# A minibinder against the β-sheet face of ribosomal protein bS6

The binder covered a β-sheet face and an adjoining loop of small ribosomal subunit protein bS6 from an Aerophobetes bacterium, a surface with a hydrophobic middle and a polar, charged rim. All structures and outcomes described here were computed predictions, not experimental measurements.

Target sequence: MDTYEVILAFQPELDEEIRKATLEKLESIISDGKGKIEDLNQLGMRKFAYEVKKAKEGFFVLASFQTEPSQISRIREFLNSDEVIVRAMLTKQRIPAKGEKDGQSEQSAVDRTSHQGT

Starting binder, 93 residues: GYRRRFERLLRELRRAKDNGDYRRAAEVLKELIAAFREAQKDPGYRDLVFEFAAQARRVARAVRNANPSEEIDDILHAIVEILLGVEDELRAQ

Predicted starting complex, target first:
């Protein structure tokens, strides 16, 4: 199980019930893969820095969740195919420590982390 | 360089959050945002900006959960826009 973070932006004039249903679909896909949403923050209507799919704003939701790496392609496919999500960004979180607020830690993990694909 | 500055600011941010000094945390987040915006103008730093902005977002979410305000929501959105913009630039090139 790894922790992932997602930024979601929904169509600006989307019915709240449809947005909730879409979030419930995402949660269901994650749960079906034995994962769990850890936290979800509704940031609300915000303007994009530039137009996205002809929208100048969207309803932003931030979430963190755990899932098996093997489930990520299914989750990404959902995020890309759902028509009410105008922008999504999925990233893997490096989990610094389970007791972050007090651990003594586990400090070496992030020191020279850079996103080098090769 | 930018890595050292980001590391210092992020340590200050985490310390402020851990101490419950949410006013100081917001100020450090604003410094980070300014530094990210400066650094992302250089394509060679976009991966670095993405790495540290993702960490700053996590702390900003923790601050928001503990001490909600319009200021922290604005800060969090600014970080989100940095992340989205940097990802778009990385994909375009």
């Amino acid at each position: 199980m790894d922790t992932y973070e997602v930024i979601l932006a929904f169509q600006p004039e989307l019915d709240e019930e449809i947005r909730k249903a879409t979030l419930e679909k995402l949660e269901s896909i994650i749960s079906d893969g034995k994962g769990k949403i850890e936290d979800l923050n509704q940031l609300g209507m915000r303007k994009f820095a530039y137009e996205v799919k002809k929208a100048k704003e969207g309803f932003f939701v931030l979430a963190s969740f755990q899932t098996e790496p093997s489930q990520i392609s299914r989750i990404r496919e959902f995020l890309n195919s759902d028509e009410v999500i105008v922008r999504a960004m999925l990233t893997k979180q490096r989990i610094p420590a389970k007791g972050e607020k007090d651990g003594q830690s586990e400090q070496s993990a992030v020191d020279r982390t850079s996103h080098q694909g090769t | 360089g930018y890595r050292r500055r980001f590391e210092r600011l992020l340590r200050e941010l985490r310390r402020a959050k851990d101490n419950g000094d949410y006013r100081r945390a917001a100020e450090v987040l604003k410094e980070l945002i300014a530094a990210f915006r400066e650094a992302q103008k250089d394509p060679g730093y976009r991966d670095l900006v993405f790495e540290f902005a993702a960490q700053a977002r996590r702390v900003a979410r923790a601050v928001r959960n503990a001490n909600p305000s319009e200021e922290i929501d604005d800060i969090l959105h600014a970080i989100v826009e940095i992340l989205l913009g940097v990802e778009d630039e990385l994909r375009a090139q």

Binder helix 4 lay across target Ile7, Leu43, Phe60, Leu62 and Met89 and reached the loop carrying Phe48. Helix 3 ran alongside, offering arginines to target Glu5 and Asp39. A script chose the mutations, and each design was built on and compared with the best so far, called the incumbent.

## The sheet face and its rim

For the F50I/E81I/E87W design, predicted affinity fell sharply from the start. Binder Phe50 had rested on target Met89 and Thr91, Glu81 had hydrogen-bonded to the target's Ala49 backbone, and Glu87 had paired with target Arg87. The mutant could not be placed reliably, so the loss could not be traced to any one change.

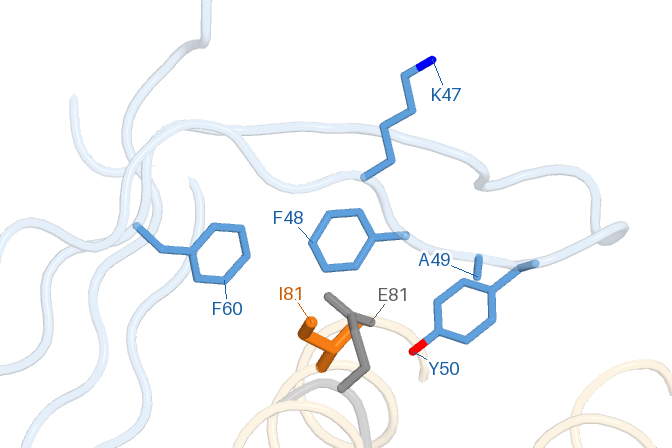
E81I beside target Phe48, Ala49 and Phe60, with the old side chain gray, the new one orange and target residues blue. In every panel, a dashed line is a polar contact in that particular model; the text goes by what most predictions agree on, which may be fewer bonds.

Incorporating R64M was predicted to reduce affinity greatly. Arg64, on binder helix 3, had hydrogen-bonded to the backbone of target Gln42 and leaned on Leu43. Methionine can pack but cannot donate that bond, which may have secured this edge of the interface, although no dependable pose emerged to confirm it.

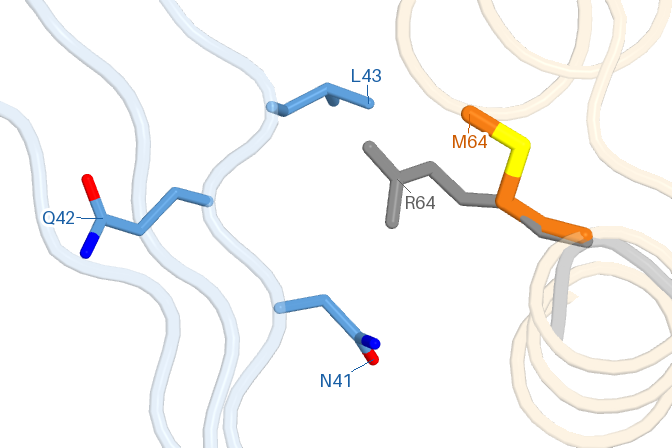
R64M, overlaid on the earlier design's pose, near target Asn41, Gln42 and Leu43.

With E81M in place, the binder was predicted to outbind the starting design, and it became the incumbent. This helix 4 position gave up its hydrogen bond to the target's Ala49 backbone, stayed against Phe48 and Ala49, and now reached Phe60. A flexible, nonpolar side chain probably suited these aromatic neighbors better than a carboxylate. The pose also shifted, and binder Arg61 gained a salt bridge to target Glu5.

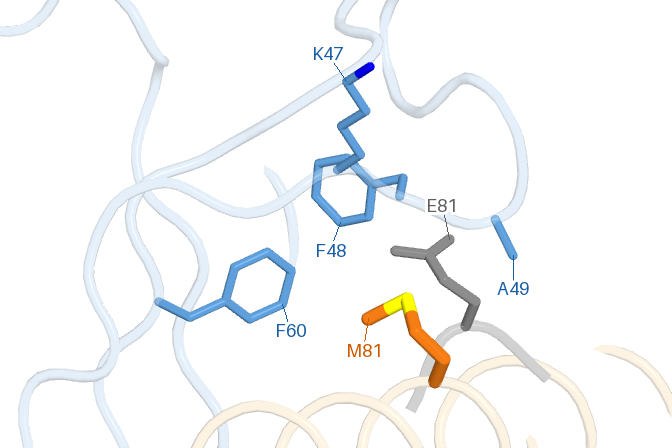
E81M among target Lys47, Phe48, Ala49 and Phe60.

Against the target, the A54H design was predicted to perform worse than the incumbent. Ala54 on binder helix 3 had made no lasting contact, whereas histidine met target Thr91. The binder moved and lost the bridge from its Arg61 to target Glu5, suggesting that the added bulk disturbed the seating of the helix.

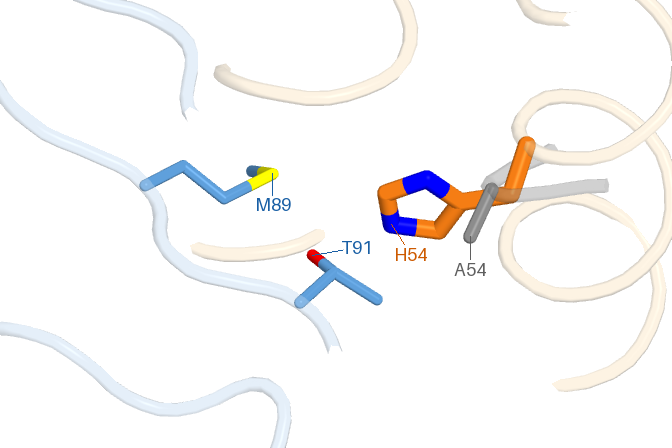
A54H near target Met89 and Thr91.

## Helix 4 and the patch around target Arg87

For the E87D design, computed affinity declined steeply. Binder Glu87 had formed a salt bridge with target Arg87 and lain against Met89 and Ser114. Aspartate keeps the charge but is one methylene shorter, so lost reach was a plausible cause, though the complex was too uncertain to inspect.

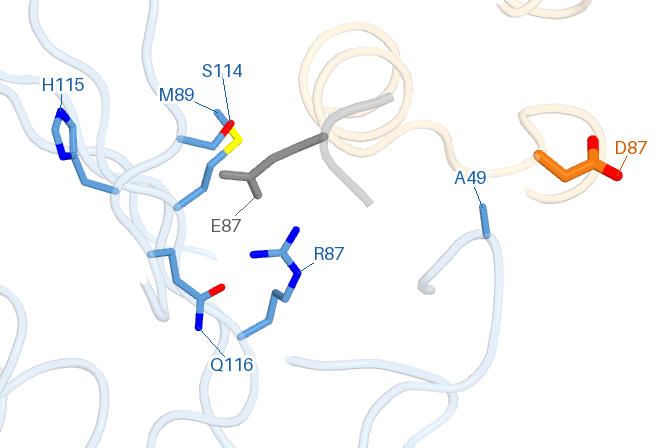
E87D, overlaid on the earlier design's pose, near target Arg87, Met89 and Ser114.

Incorporating E87R left predicted affinity about the same, and Glu87 was retained. The binder's new arginine lost the salt bridge to target Arg87 but still touched Met89, while a shift in pose cost binder His77, Leu83 and Leu84 some packing. Since charge reversal was tolerated and shortening was not, length seemed to matter more here than charge.

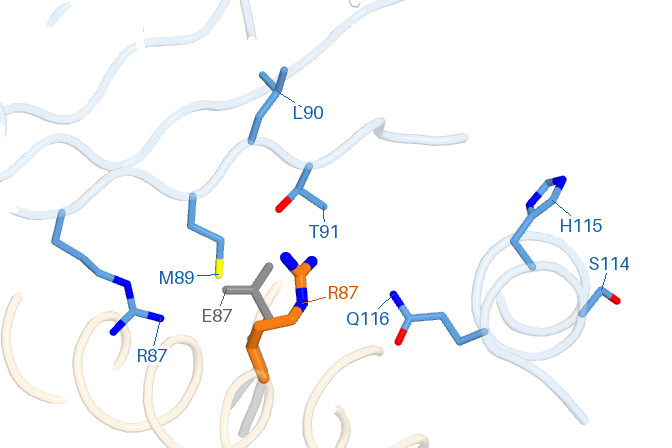
E87R beside target Arg87, Met89 and Thr91.

With F52N/E70D/L76K in place, the binder was predicted to underperform the incumbent by a wide margin. Of the replaced binder residues, only Leu76 had steadily contacted the target, at Leu43 and Leu62. Burying a lysine there would be expected to cost energy, but with no credible pose and no single mutants, the other changes could not be excluded.

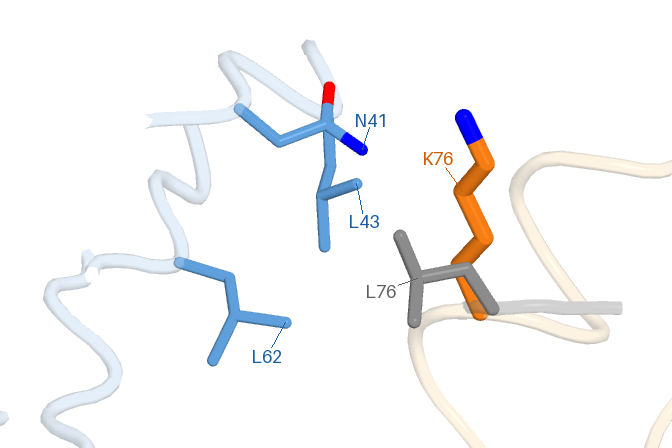
L76K near target Asn41, Leu43 and Leu62.

The R91L design performed on par with the incumbent in the predictions and was not kept. Arg91, near the end of binder helix 4, had only grazed target Gly117, and leucine found no regular partner. The position apparently lay too far out to matter much.

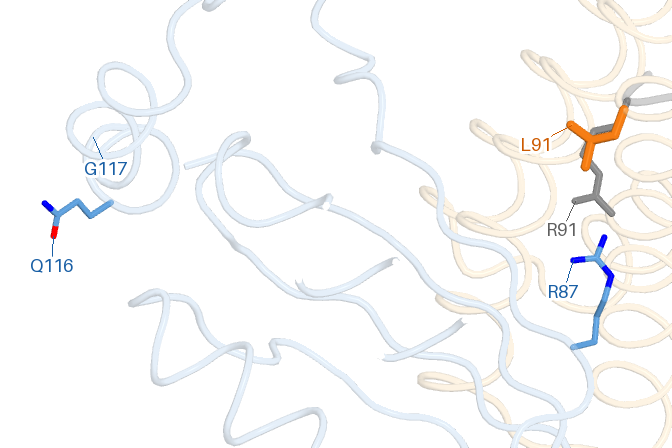
R91L with target Arg87, Gln116 and Gly117.

For the L83Y/L84W/E87Q design, modelled affinity declined. Binder Tyr83 added target Ile7 and Thr91 to its Met89 contact, Trp84 spread onto target Ala9, Phe48 and Phe60, and Gln87 held target Arg87 by a hydrogen bond instead of a salt bridge. The binder shifted, gaining a bridge from its Glu70 to target Arg46 but loosening its hold on target Glu5 and Leu62. The large rings may have displaced it, although no mutation was tested alone.

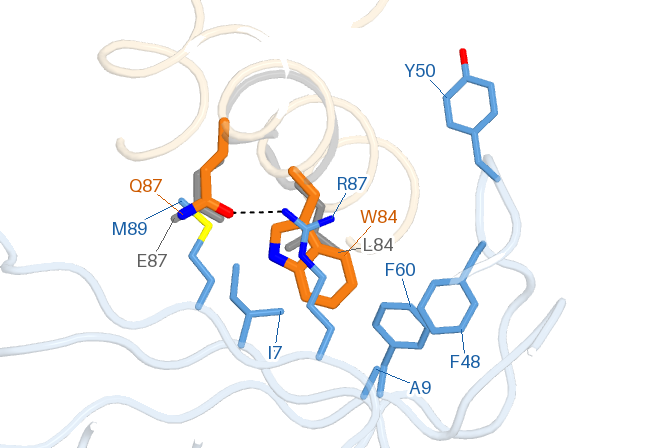
L84W/E87Q among target Ile7, Phe48, Phe60, Arg87 and Met89.

## Target Glu5, Ile7 and the Phe48 loop

Incorporating R57K boosted predicted affinity, and the mutation joined E81M in the incumbent. Arg57 on binder helix 3 had paired with target Glu5 and hydrogen-bonded to Thr91. Lysine kept the salt bridge, dropped the hydrogen bond and settled against target Ile7, so its slimmer chain may have fitted better where the charged rim meets the hydrophobic middle. Binder Arg61 lost its own bridge to Glu5, which therefore seemed dispensable.

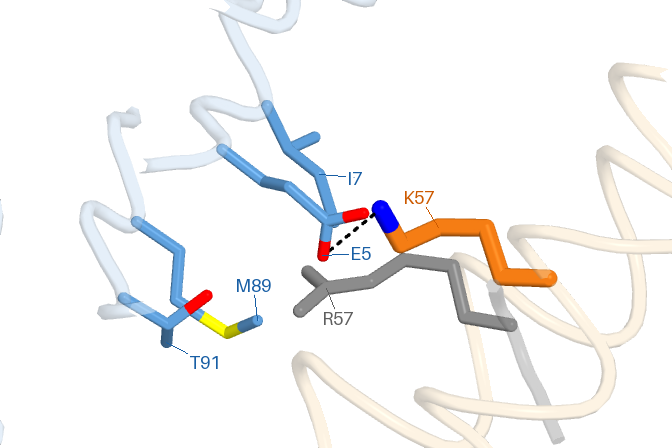
R57K with target Glu5, Ile7, Met89 and Thr91.

With G1S/K17R/L84F in place, the binder was expected to outbind the incumbent, and all three mutations were carried forward. Binder Phe84 kept leucine's contacts with target Ile7, Arg87 and Met89 and added Phe48 and Phe60, plausible partners for an aromatic ring. On binder helix 1, Arg17 formed a new salt bridge with target Glu100, and Arg14 came against target Gly103. Binder Ser1 stayed clear of the target, and Val80 parted from target Leu62. This design could not apportion the gain among its mutations.

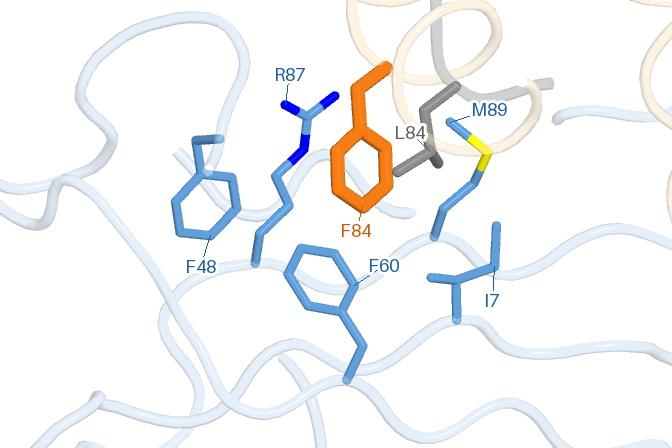
L84F among target Ile7, Phe48, Phe60, Arg87 and Met89.

Against the target, the Q55S design was computed to perform about as well as the incumbent, which stayed. Gln55 on binder helix 3 had merely brushed target Gln104 and Glu106, and serine made similarly faint contact with Gly103. Binder Arg14 stopped packing against that glycine, at no evident cost.

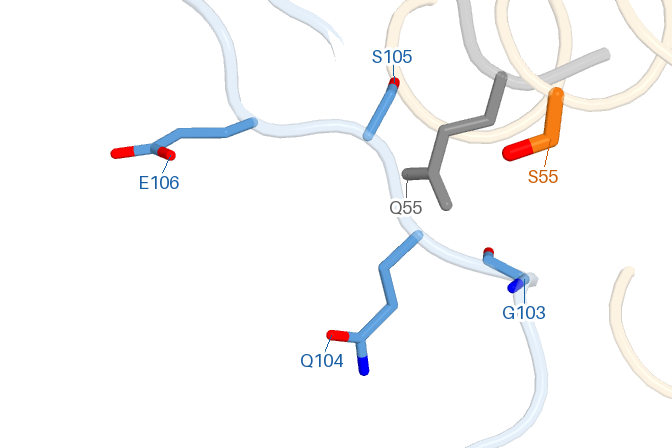
Q55S near target Gly103, Gln104 and Glu106.

For the M81E reversion, predicted affinity declined, so Met81 stayed. Glutamate recovered the hydrogen bond to the target's Ala49 backbone but lost Phe60, and binder Phe84 no longer touched target Phe48. As with the forward mutation, nonpolar packing beside this loop seemed worth more than the hydrogen bond.

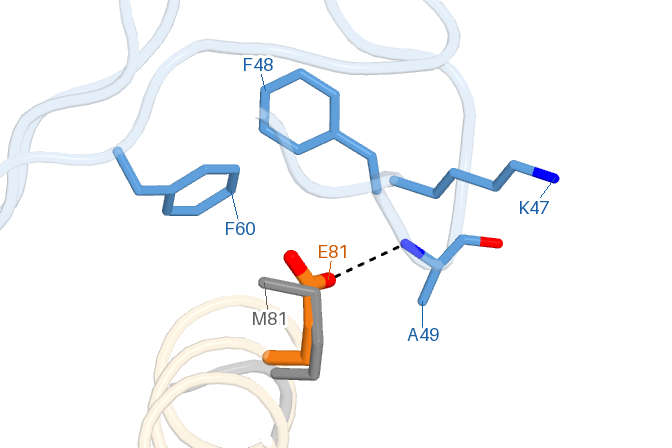
M81E beside target Lys47, Phe48, Ala49 and Phe60.

## Helix 1, the aromatic patch and the charged edges

Incorporating R14Y/R17E/F84V was predicted to reduce affinity severely. The mutations removed the helix 1 arginines facing target Glu100, put a like charge near that glutamate, and replaced the binder's ring at position 84 with a short, branched side chain. Repulsion and lost packing could both have contributed, but no trustworthy pose was available to separate them.

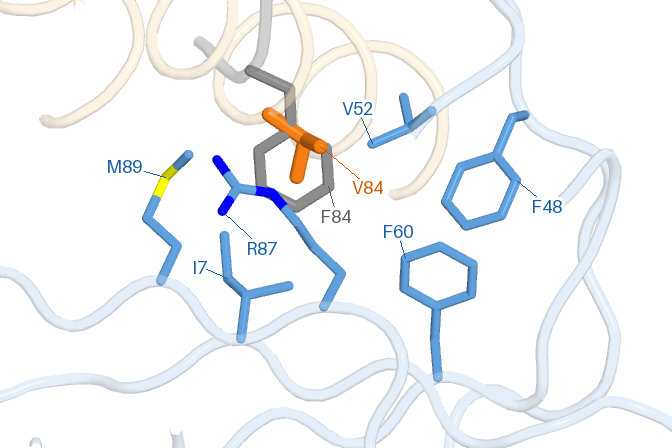
F84V with target Ile7, Phe48, Phe60, Arg87 and Met89.

With E51Q/R61F/D74Y in place, the binder fell far short of the incumbent in the predictions. Binder Phe61 lay against target Asp39 and Asn41 without arginine's salt bridge and hydrogen bond to them. Binder Tyr74 lost the bridge to target Arg46, although binder Asp73 took it over, and Gln51 remained marginal. Binder Phe50 also left target Thr91, and Arg58 lost its bridge to target Glu5. Poorer charge pairing along the rim was a likely cause, though no single mutation could be blamed.

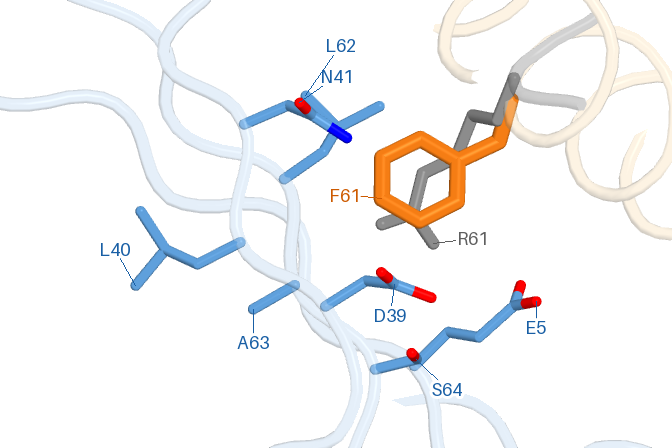
R61F near target Glu5, Asp39, Asn41 and Leu62.

Against the target, the R14L/E51W/D88N design was predicted to perform much worse than the incumbent. Binder Arg14 had contacted target Glu100 and Gly103, Glu51 had hardly reached the target, and Asp88 had bonded to target Tyr50 and Arg87. Asparagine cannot form the salt bridge to Arg87, but with no reliable placement of the triple mutant, that remained only one possible explanation.

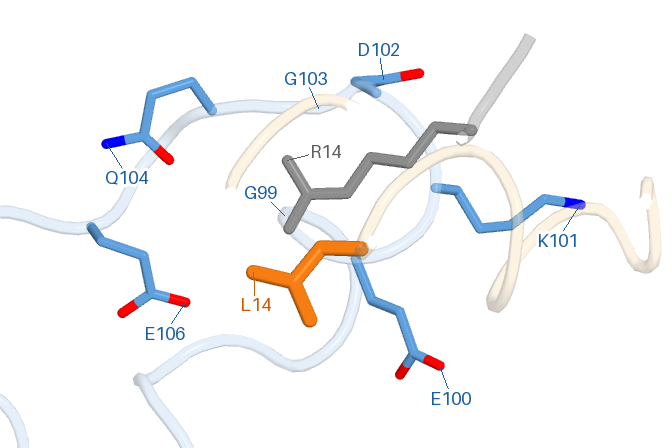
R14L, overlaid on the earlier design's pose, near target Glu100, Asp102 and Gly103.

For the R17Y design, modelled affinity held roughly steady, and the incumbent was unchanged. Tyrosine made no lasting contact in place of the salt bridge to target Glu100, and binder Arg14 lost its packing against target Gly103. That peripheral bridge apparently contributed little.

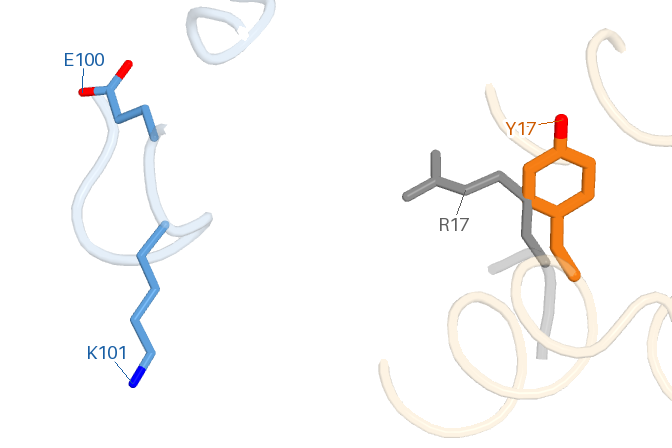
R17Y near target Glu100 and Lys101.

Incorporating R14E did not appreciably alter predicted affinity, and the mutation was not adopted. Binder Arg14 had lain against target Glu100 and Gly103 and hydrogen-bonded to the Gly103 backbone, and glutamate kept none of this. Together with R17Y, the result suggested that neither helix 1 arginine was needed individually.

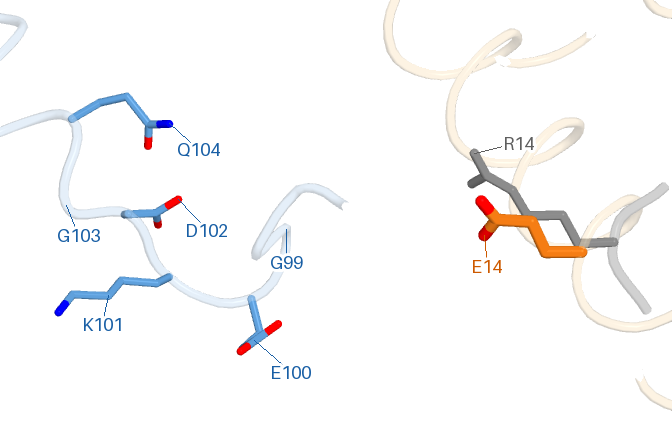
R14E near target Glu100, Asp102 and Gly103.

## The whole interface

The best design overall carried G1S/K17R/R57K/E81M/L84F. It was predicted to bind far better than the starting design, and its interface was modelled with confidence.

Final binder: SYRRRFERLLRELRRARDNGDYRRAAEVLKELIAAFREAQKDPGYRDLVFEFAAQAKRVARAVRNANPSEEIDDILHAIVMILFGVEDELRAQ

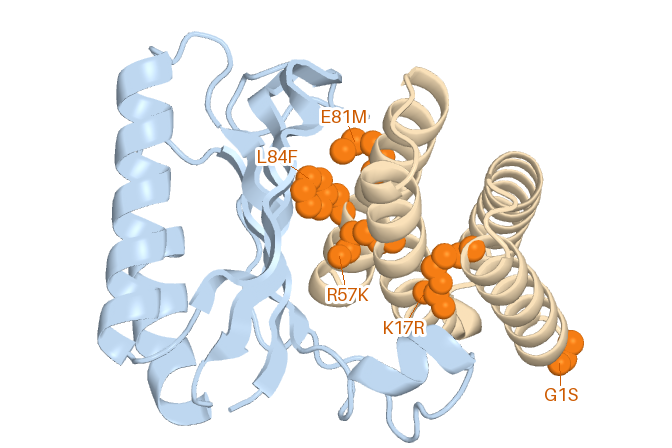
The whole final complex, with the target pale blue, the binder pale orange and side chains that differ from the start as orange spheres.

The predictions favored a nonpolar face on binder helix 4, with Leu76, Val80, Met81, Leu83 and Phe84 covering the target's hydrophobic middle and Phe50 joining from helix 3. The clearest preference was for methionine over glutamate at position 81, beside target Phe48 and Phe60. Phe84 reached the same rings, although its contribution was never isolated.

Around the rim, they favored lysine at binder position 57 between target Glu5 and Ile7, arginine at 64 to reach the target's Gln42 backbone, and a long side chain of either charge at 87. The best design also kept binder Arg61, Asp74 and Asp88 opposite target Asp39, Arg46 and Arg87, respectively, pairings tested only alongside other mutations. Binder positions 14, 17, 55 and 91 tolerated the single changes tried.

The predictions argued against histidine at binder position 54, methionine at 64 and aspartate at 87. Less certainly, because the mutations came in groups, they disfavored a charge at 76, a small side chain at 84, large rings at both 83 and 84, and the removal of charged partners along the rim.